# Mutants of a nanobody against a YlxR domain-containing protein

The target is a YlxR domain-containing protein from Actinomycetota.

Target sequence: MNRAASSATSQAKSRRTCAGCGRKAPQGELIRFVAHEGALSPARKLPGRGVYTCRRLACFERAAARSAFSRVLRQTVRVDPALRRLYTDANG

Starting nanobody, numbered sequentially along the chain: QLQLVESGGGLVQAGGSMRLSCAASGSISNYLMGWHRQAPGKQRELVAAIFAGVIIRDDSVKGRFTISRDNTKNTVYLQMNSLKVEDTAVYYCAREDYAFPDSDYWGQGTQVTVSS

The predicted pose of the binder on its target:
């Protein structure tokens, strides 16, 4: 894994809040999104303000239903329903 | 073990076009698929990525490069137009697992050389 060591170390130390359920967890346990060209984008590697969810699909859906992605990112973003496919373990 | 094989690179004149292909030995449908590049003496950088209908692209290639995928062929494409000498690099295909970042797969790379 060409980039895992430096990125994983930084992510493992940082804690973030899940926009779905409010749980605080190390960044490495969460899925990160950013705003990119007006859309919510999966983006371990893009700079900028992030919004995070637990790996649970229910957290993504709650965040989407409550418009939490746009609120946390401080801009309107389109939320493509296909992003649910990032959540391979749907415990909701 | 997943294998990614890039093809389509080579020599092209500035202003020209080229299409890269990345054939995967397994499913790509639920993964972020991306193209990265590395010029000599520089760090590898993201060029473009695609997940379903969501497209990410570096600002330096906006309007010139288009990423697409064919899930039935497990193949990702990078159409590169209006090529510049600065686009010269080895281009790598990646399959990224956002839940498990240590599970990313990388191809061996294909050289793209843009001559002036």
């Amino acid at each position: 894994m060409n980039r895992a060591a430096s990125s994983a170390t930084s992510q493992a130390k940082s804690r973030r809040t899940c926009a779905g359920c409010g749980r605080k967890a190390p960044q490495g346990e969460l899925i990160r999104f950013v705003a990119h060209e007006g859309a919510l984008s999966p983006a371990r590697k893009l700079p900028g303000r992030g919004v995070y969810t637990c790996r649970r699909l229910a957290c993504f859906e709650r965040a989407a239903a409550r418009s939490a992605f746009s609120r946390v990112l401080r801009q309107t973003v389109r939320v493509d329903p296909a992003l649910r496919r990032l959540y391979t373990d749907a415990n909701g | 073990q997943l294998q990614l094989v890039e093809s389509g690179g080579g020599l092209v004149q500035a202003g020209g076009s080229m299409r890269l292909s990345c054939a995967a030995s397994g499913s790509i449908s639920n993964y972020l698929m991306g193209w990265h590049r590395q010029a000599p003496g520089k760090q590898r950088e993201l060029v473009a990525a695609i997940f379903a209908g969501v497209i990410i692209r570096d600002d330096s290639v906006k309007g010139r490069f288009t990423i697409s995928r064919d899930n039935t062929k497990n193949t990702v494409y990078l159409q590169m137009n209006s090529l510049k000498v600065e686009d010269t690099a080895v281009y790598y295909c990646a399959r990224e697992d956002y839940a498990f970042p240590d599970s990313d797969y990388w191809g061996q790379g294909t050289q793209v050389t843009v001559s002036s």

All structures and effects described here are predicted by computation, and none has been measured in an experiment.

## Tyrosine 98 to phenylalanine

In the binder's CDR3, Tyr98 lies against target Pro42, Ala43 and Arg44 and hydrogen bonds to the backbone of the last two. The predicted effect of mutating it to phenylalanine is positive, and this mutant becomes the parent sequence, on which further mutations are made.

Phe98 gives up those hydrogen bonds but keeps the packing, reaches target Ile31 and Leu86, and bonds through its backbone to target Arg55, which binder Pro101 now also touches. Without the hydroxyl, the ring probably settles better among nonpolar side chains.

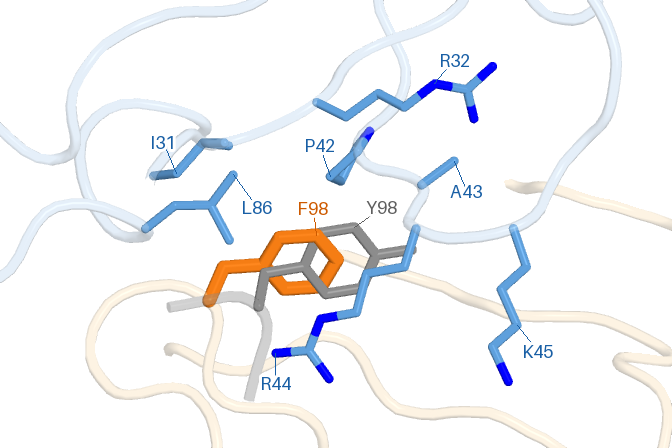
Tyrosine 98 to phenylalanine, with the old side chain in gray, the new one in orange, and target residues including Ile31, Pro42 and Leu86 in blue. Each close-up shows one of several predicted models, with close polar atoms joined by dashes; the text goes by what most predictions agree on, which may be fewer bonds.

## Isoleucine 56 to histidine

Ile56, in the binder's CDR2, rests on target His36, Ser41 and Leu46. In silico, the histidine mutant's affinity declines relative to the parent sequence, which is retained.

His56 keeps its contacts with target His36 and Leu46, but neither it nor binder Val54 packs against Ser41. Binder Arg57 also loses its bonds to target His36 and Glu37, suggesting that the polar ring unsettles this whole stretch.

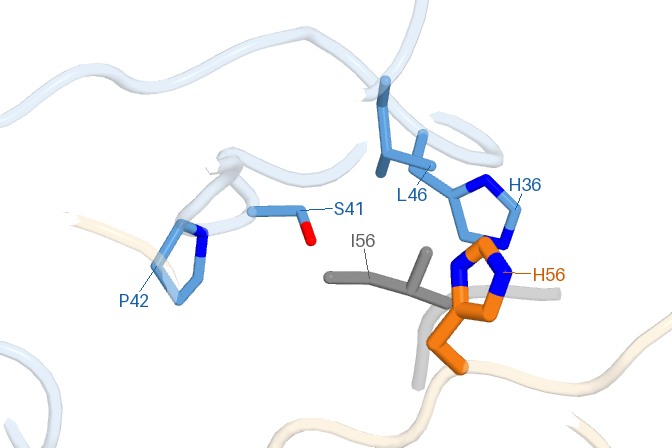
Isoleucine 56 to histidine, beside target His36, Ser41 and Leu46.

## Asparagine 30 to aspartate, phenylalanine 100 to leucine, aspartate 104 to glutamate

Binder Asn30, in CDR1, touches and hydrogen bonds to target Arg85. In CDR3, Phe100 lies on target Thr88 and Asp104 forms a salt bridge with target Arg44. For the triple mutant, predicted affinity stays about level, and the parent sequence is kept.

Asp30 and Glu104 form salt bridges with target Arg85 and Arg44 respectively, while Leu100 trades the Thr88 contact for a backbone hydrogen bond to Arg44. The mutations may each matter little, or they may cancel.

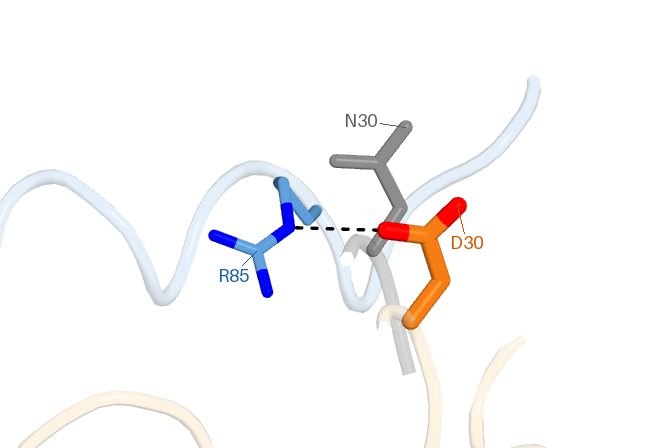
Asparagine 30 to aspartate, beside target Arg85.

## Leucine 32 to isoleucine, glycine 53 to serine, isoleucine 56 to asparagine

Binder Leu32 and Gly53 only graze target Pro42 and Asp80 respectively, whereas Ile56 sits against target His36, Ser41 and Leu46. As a result of the three mutations, modelled affinity decreases, and none is carried forward.

Ile32 packs against target Pro42 and Leu86, Ser53 hydrogen bonds to target Asp80, and Asn56 bonds to target Ser41 and the Pro42 backbone. Binder Phe100 and Pro101 lose their packing. The new hydrogen bonds may not repay the cost of removing polar groups from water, although no single mutation can be blamed.

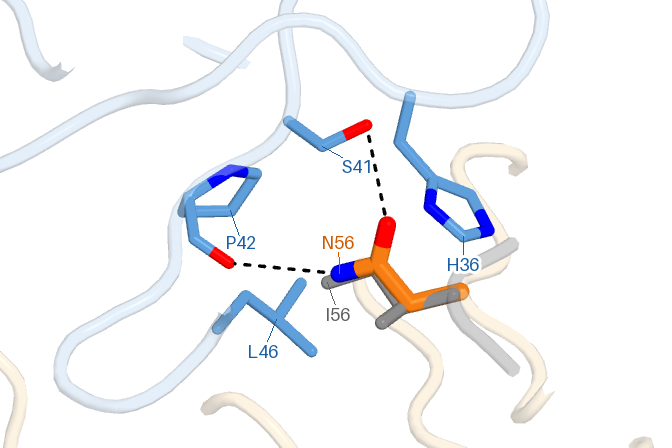
Isoleucine 56 to asparagine, beside target His36, Ser41, Pro42 and Leu46.

## Aspartate 97 to isoleucine

Binder Asp97 hydrogen bonds through its backbone to target Arg44. For the isoleucine mutant, predicted binding is lower, so aspartate stays.

Ile97 hardly reaches Arg44, and binder Pro101 parts from target Arg55. Since the lost bond belongs to the main chain, the branched side chain probably acts by altering the shape of CDR3.

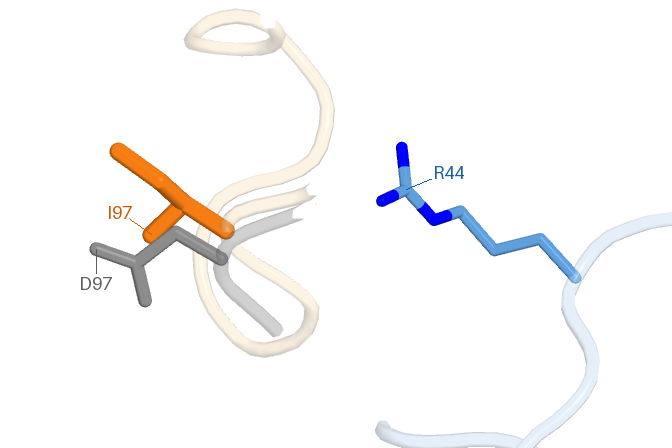
Aspartate 97 to isoleucine, near target Arg44.

## Arginine 57 to leucine

Binder Arg57 makes a salt bridge with target Glu37 and a backbone hydrogen bond to target His36. The computed effect of leucine on binding is negative, and the mutation is set aside.

Leu57 makes neither bond and merely brushes His36. A neutral side chain cannot pair with the glutamate, which likely accounts for part of the loss.

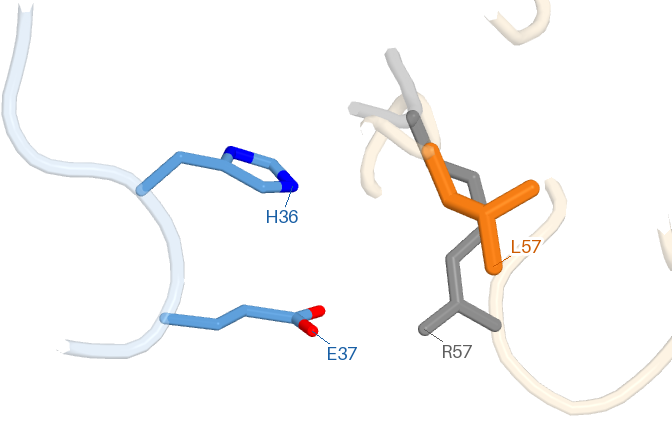
Arginine 57 to leucine, with target His36 and Glu37.

## Phenylalanine 51 to methionine

Phe51, in the binder's CDR2, lies against Leu83, Arg85 and Leu86 on a target helix. In silico, the methionine mutant's affinity declines sharply relative to the parent sequence, which remains in place.

The mutant cannot be placed reliably on the target, so its contacts are unknown. A flexible chain may be a poor substitute for a flat, rigid ring against the two leucines.

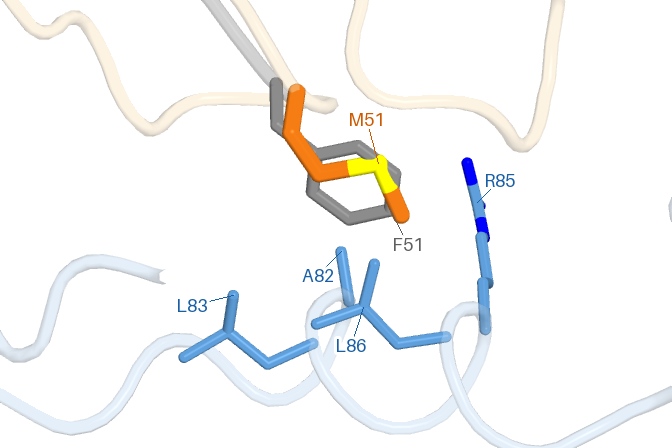
Phenylalanine 51 to methionine, with target Leu83, Arg85 and Leu86.

## Alanine 52 to histidine

Binder Ala52 makes only glancing contact with target Asp80, Ala82 and Arg85. For the histidine mutant, predicted affinity rises, and it becomes the parent sequence.

His52 packs against target Ala82 and Arg85, while binder Ser29 and Asn30 lose their hydrogen bonds to that arginine. Covering more of the helix appears to outweigh those bonds.

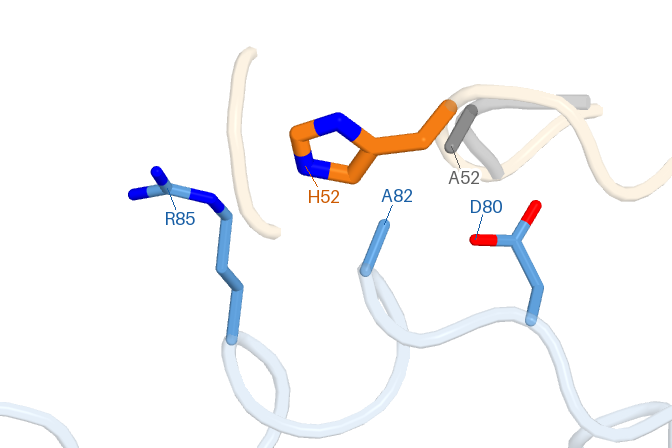
Alanine 52 to histidine, beside target Asp80, Ala82 and Arg85.

## Phenylalanine 51 to valine

With His52 beside it, binder Phe51 still rests on target Leu83, Arg85 and Leu86. As a result of its mutation to valine, expected affinity decreases greatly, and phenylalanine is kept.

No dependable bound arrangement emerges. Valine is probably too short to cover the same surface and, like methionine, suggests that hydrophobicity alone is insufficient here.

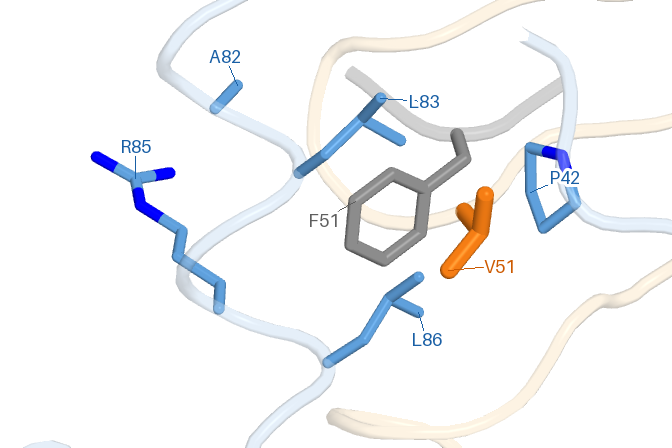
Phenylalanine 51 to valine, with target Pro42, Leu83, Arg85 and Leu86.

## Asparagine 30 to aspartate

Binder Asn30 now touches target Arg85 without a hydrogen bond. For aspartate at this position, modelled binding is essentially steady, and the parent sequence is unchanged.

Asp30 keeps the contact and adds a salt bridge. The attraction may be offset by the cost of drawing both charges partly out of water.

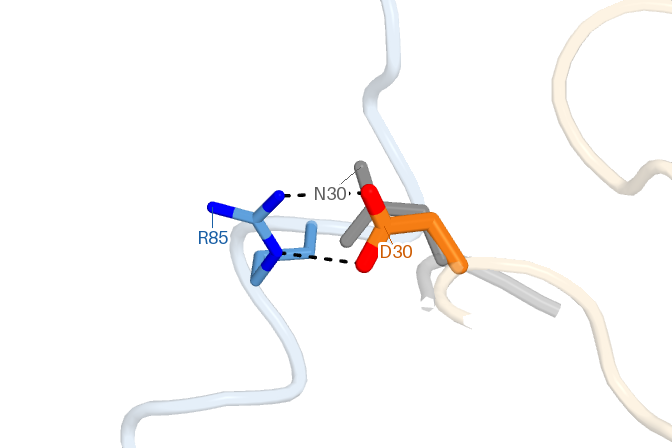
Asparagine 30 to aspartate, next to target Arg85.

## Phenylalanine 98 to tyrosine

Binder Phe98 contacts target Ile31, Pro42, Ala43, Arg44 and Leu86, and its backbone bonds to target Arg55. The predicted effect of restoring tyrosine is negative, so Phe98 stays.

Tyr98 regains its hydrogen bonds to the target backbone but loses Ile31, Leu86 and Arg55. Although binder Lys62 gains a salt bridge with target Glu37, the result again suggests that nonpolar packing is worth more here than the hydroxyl.

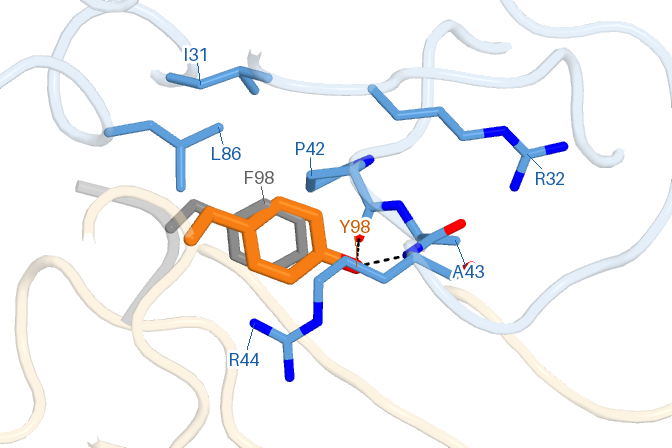
Phenylalanine 98 to tyrosine, among target Ile31, Pro42, Ala43, Arg44 and Leu86.

## Isoleucine 55 to glutamine

Binder Ile55 has only marginal contact with target His36. In silico, the glutamine mutant's affinity declines steeply relative to the parent sequence, and it is dropped.

Gln55 touches His36 just as lightly, so the contacts do not explain the loss. Isoleucine may help to hold CDR2 in shape.

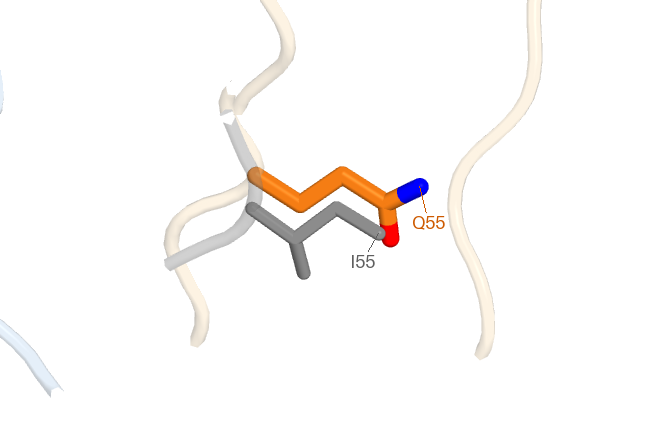
Isoleucine 55 to glutamine, with no target residue near enough to be drawn.

## Serine 29 to isoleucine, histidine 52 to alanine, valine 54 to isoleucine

Binder Ser29 has no stable target contact, His52 lies on target Ala82 and Arg85, and Val54 meets target Ser41, Asp80 and Leu83. For the triple mutant, computed affinity rises, and all three mutations enter the parent sequence.

Ile29 packs against target Arg85 and bonds to it through the backbone, Ala52 returns to light contact, and Ile54 keeps the partners of valine. Binder Asn30 recovers its hydrogen bond to Arg85, and binder Phe51 reaches target Ala82. The larger aliphatic side chains may more than replace the histidine's packing, but the individual contributions cannot be separated.

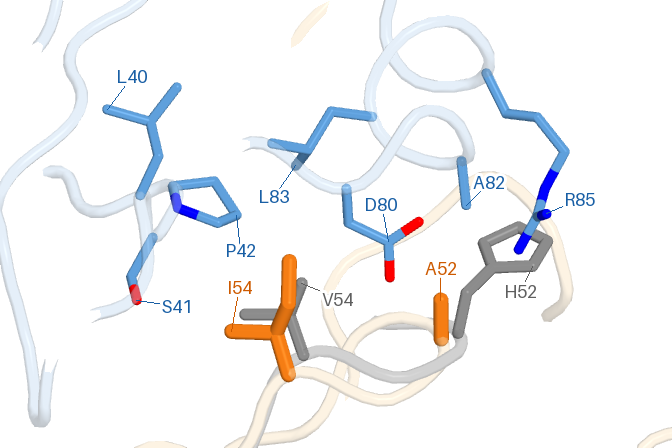
Valine 54 to isoleucine and histidine 52 to alanine, with target Ser41, Asp80, Ala82, Leu83 and Arg85.

## Asparagine 30 to aspartate, phenylalanine 98 to tyrosine, alanine 99 to proline

Binder Asn30 hydrogen bonds to target Arg85, and Phe98 occupies its site by target Ile31 and Leu86. Binder Ala99 touches target Thr88 and bonds through its backbone to target Arg55. As a result of the three mutations, predicted affinity decreases markedly, and the parent sequence stands.

Asp30 forms a salt bridge with Arg85, Tyr98 loses Leu86, and Pro99 lies against Ile31 and Arg55. Both backbone bonds to Arg55 disappear, as does the packing of binder Ile29 and Phe100. Tyrosine is unfavorable alone, and proline may add to the loss by constraining the loop.

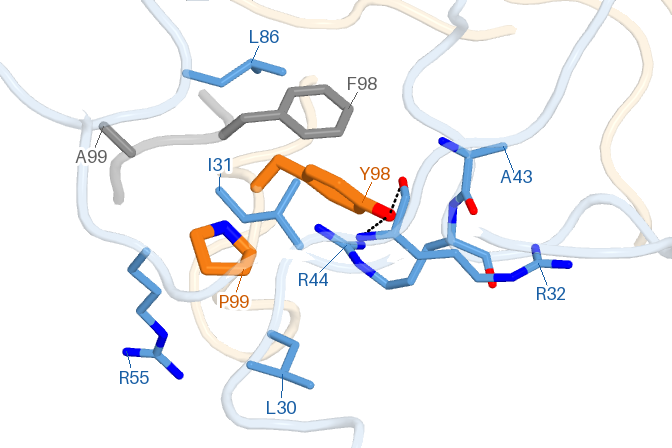
Phenylalanine 98 to tyrosine and alanine 99 to proline, with target Ile31, Arg44, Arg55 and Leu86.

## Asparagine 30 to aspartate, arginine 57 to tyrosine, phenylalanine 98 to tyrosine

Binder Asn30 bonds to target Arg85, Arg57 to target His36 and Glu37, and the Phe98 backbone to target Arg55. For this combination, expected binding is much lower, and it is not adopted.

Asp30 again pairs with Arg85, which binder Ile29 no longer packs against, and Tyr57 loses both of the arginine's bonds. Tyr98 keeps the ring's packing partners and bonds to the target backbone, but releases Arg55. Separate mutations at 57 and 98 are each unfavorable, so losses at both plausibly combine. Lost packing may therefore be only part of the cost of Tyr98.

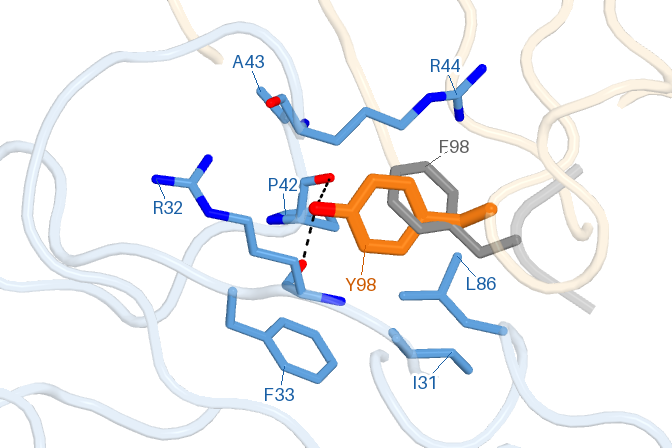
Phenylalanine 98 to tyrosine, with target Ile31, Pro42, Arg44 and Leu86.

## Phenylalanine 98 to tryptophan

The ring of binder Phe98 sits among target Ile31, Pro42, Ala43, Arg44 and Leu86. The modelled effect of tryptophan on binding is strongly negative, and phenylalanine is retained.

Trp98 loses target Ile31 and the backbone bond to target Arg55. Binder Ile54 and Glu96 gain some packing, but Ile29 and Phe51 lose some, and binder Asp97 no longer bonds to Arg44. The larger ring probably fits only by shifting the rest of the interface.

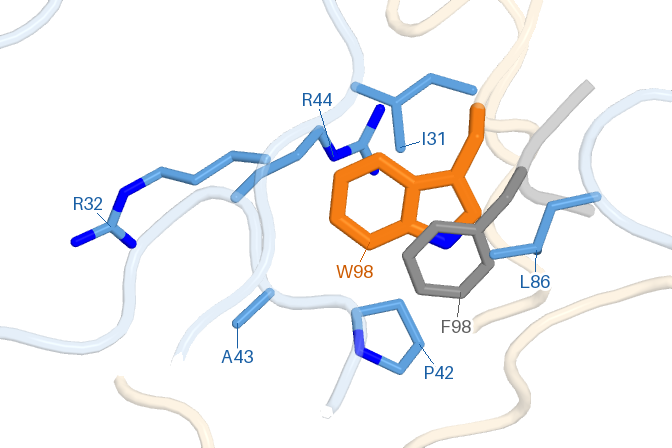
Phenylalanine 98 to tryptophan, among target Ile31, Pro42, Arg44 and Leu86.

## Phenylalanine 51 to tryptophan, isoleucine 56 to tyrosine, proline 101 to tyrosine

Binder Phe51 covers target Ala82, Leu83, Arg85 and Leu86, Ile56 meets target His36, Ser41 and Leu46, and Pro101 touches target Arg55. In silico, this mutant's affinity falls far below that of the parent sequence, which is kept.

Its position on the target is too uncertain to assign contacts. Three bulkier side chains may crowd the interface, but the loss cannot be traced to any one of them.

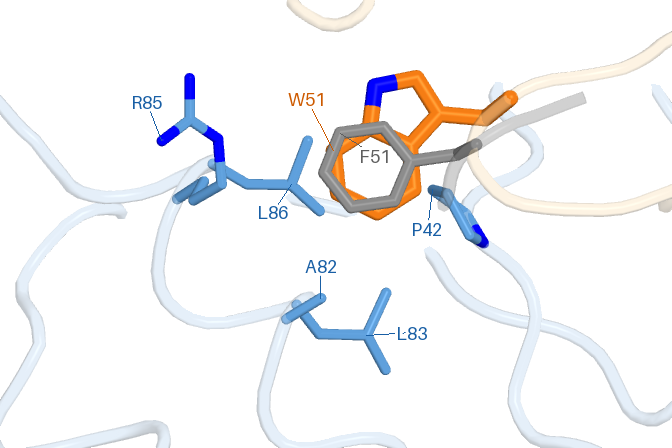
Phenylalanine 51 to tryptophan, with target Ala82, Leu83, Arg85 and Leu86.

## What the predictions favor

The highest-ranked design differs from the start by serine 29 to isoleucine, valine 54 to isoleucine and tyrosine 98 to phenylalanine. It is predicted to bind far better than the starting nanobody, and its interface is modelled with confidence.

Final sequence: QLQLVESGGGLVQAGGSMRLSCAASGSIINYLMGWHRQAPGKQRELVAAIFAGIIIRDDSVKGRFTISRDNTKNTVYLQMNSLKVEDTAVYYCAREDFAFPDSDYWGQGTQVTVSS

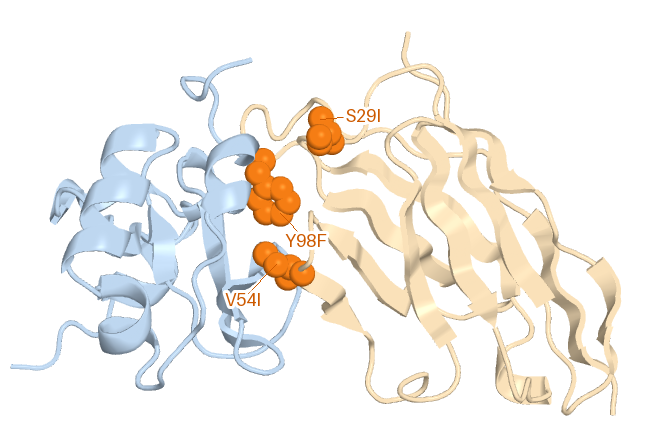
The whole final complex, with the target in pale blue, the binder in pale orange, and side chains that differ from the start as orange spheres.

The predictions favor two phenylalanines on the binder: Phe51 against the target helix bearing Leu83 and Leu86, and Phe98 among target Ile31, Pro42 and Leu86. Around them they favor aliphatic side chains, with Ile56 against target His36, Ser41 and Leu46, and Ile55 retained despite its slight contact. Binder Ile29 and Ile54 are supported only as a set with Ala52.

The favored polar contacts join binder Arg57 and Lys62 to target Glu37, binder Glu96 and Asp104 to target Arg44, and the backbone of binder residues 97 to 99 to target Arg44 and Arg55. Binder position 30 accepts asparagine or aspartate, with no evident gain from the extra salt bridge.

The predictions disfavor methionine or valine at binder position 51, tyrosine or tryptophan at 98, glutamine at 55, histidine at 56, and aliphatic replacements for Arg57 or Asp97. Across the series, they tend to favor well-fitted nonpolar packing over additional hydrogen bonds.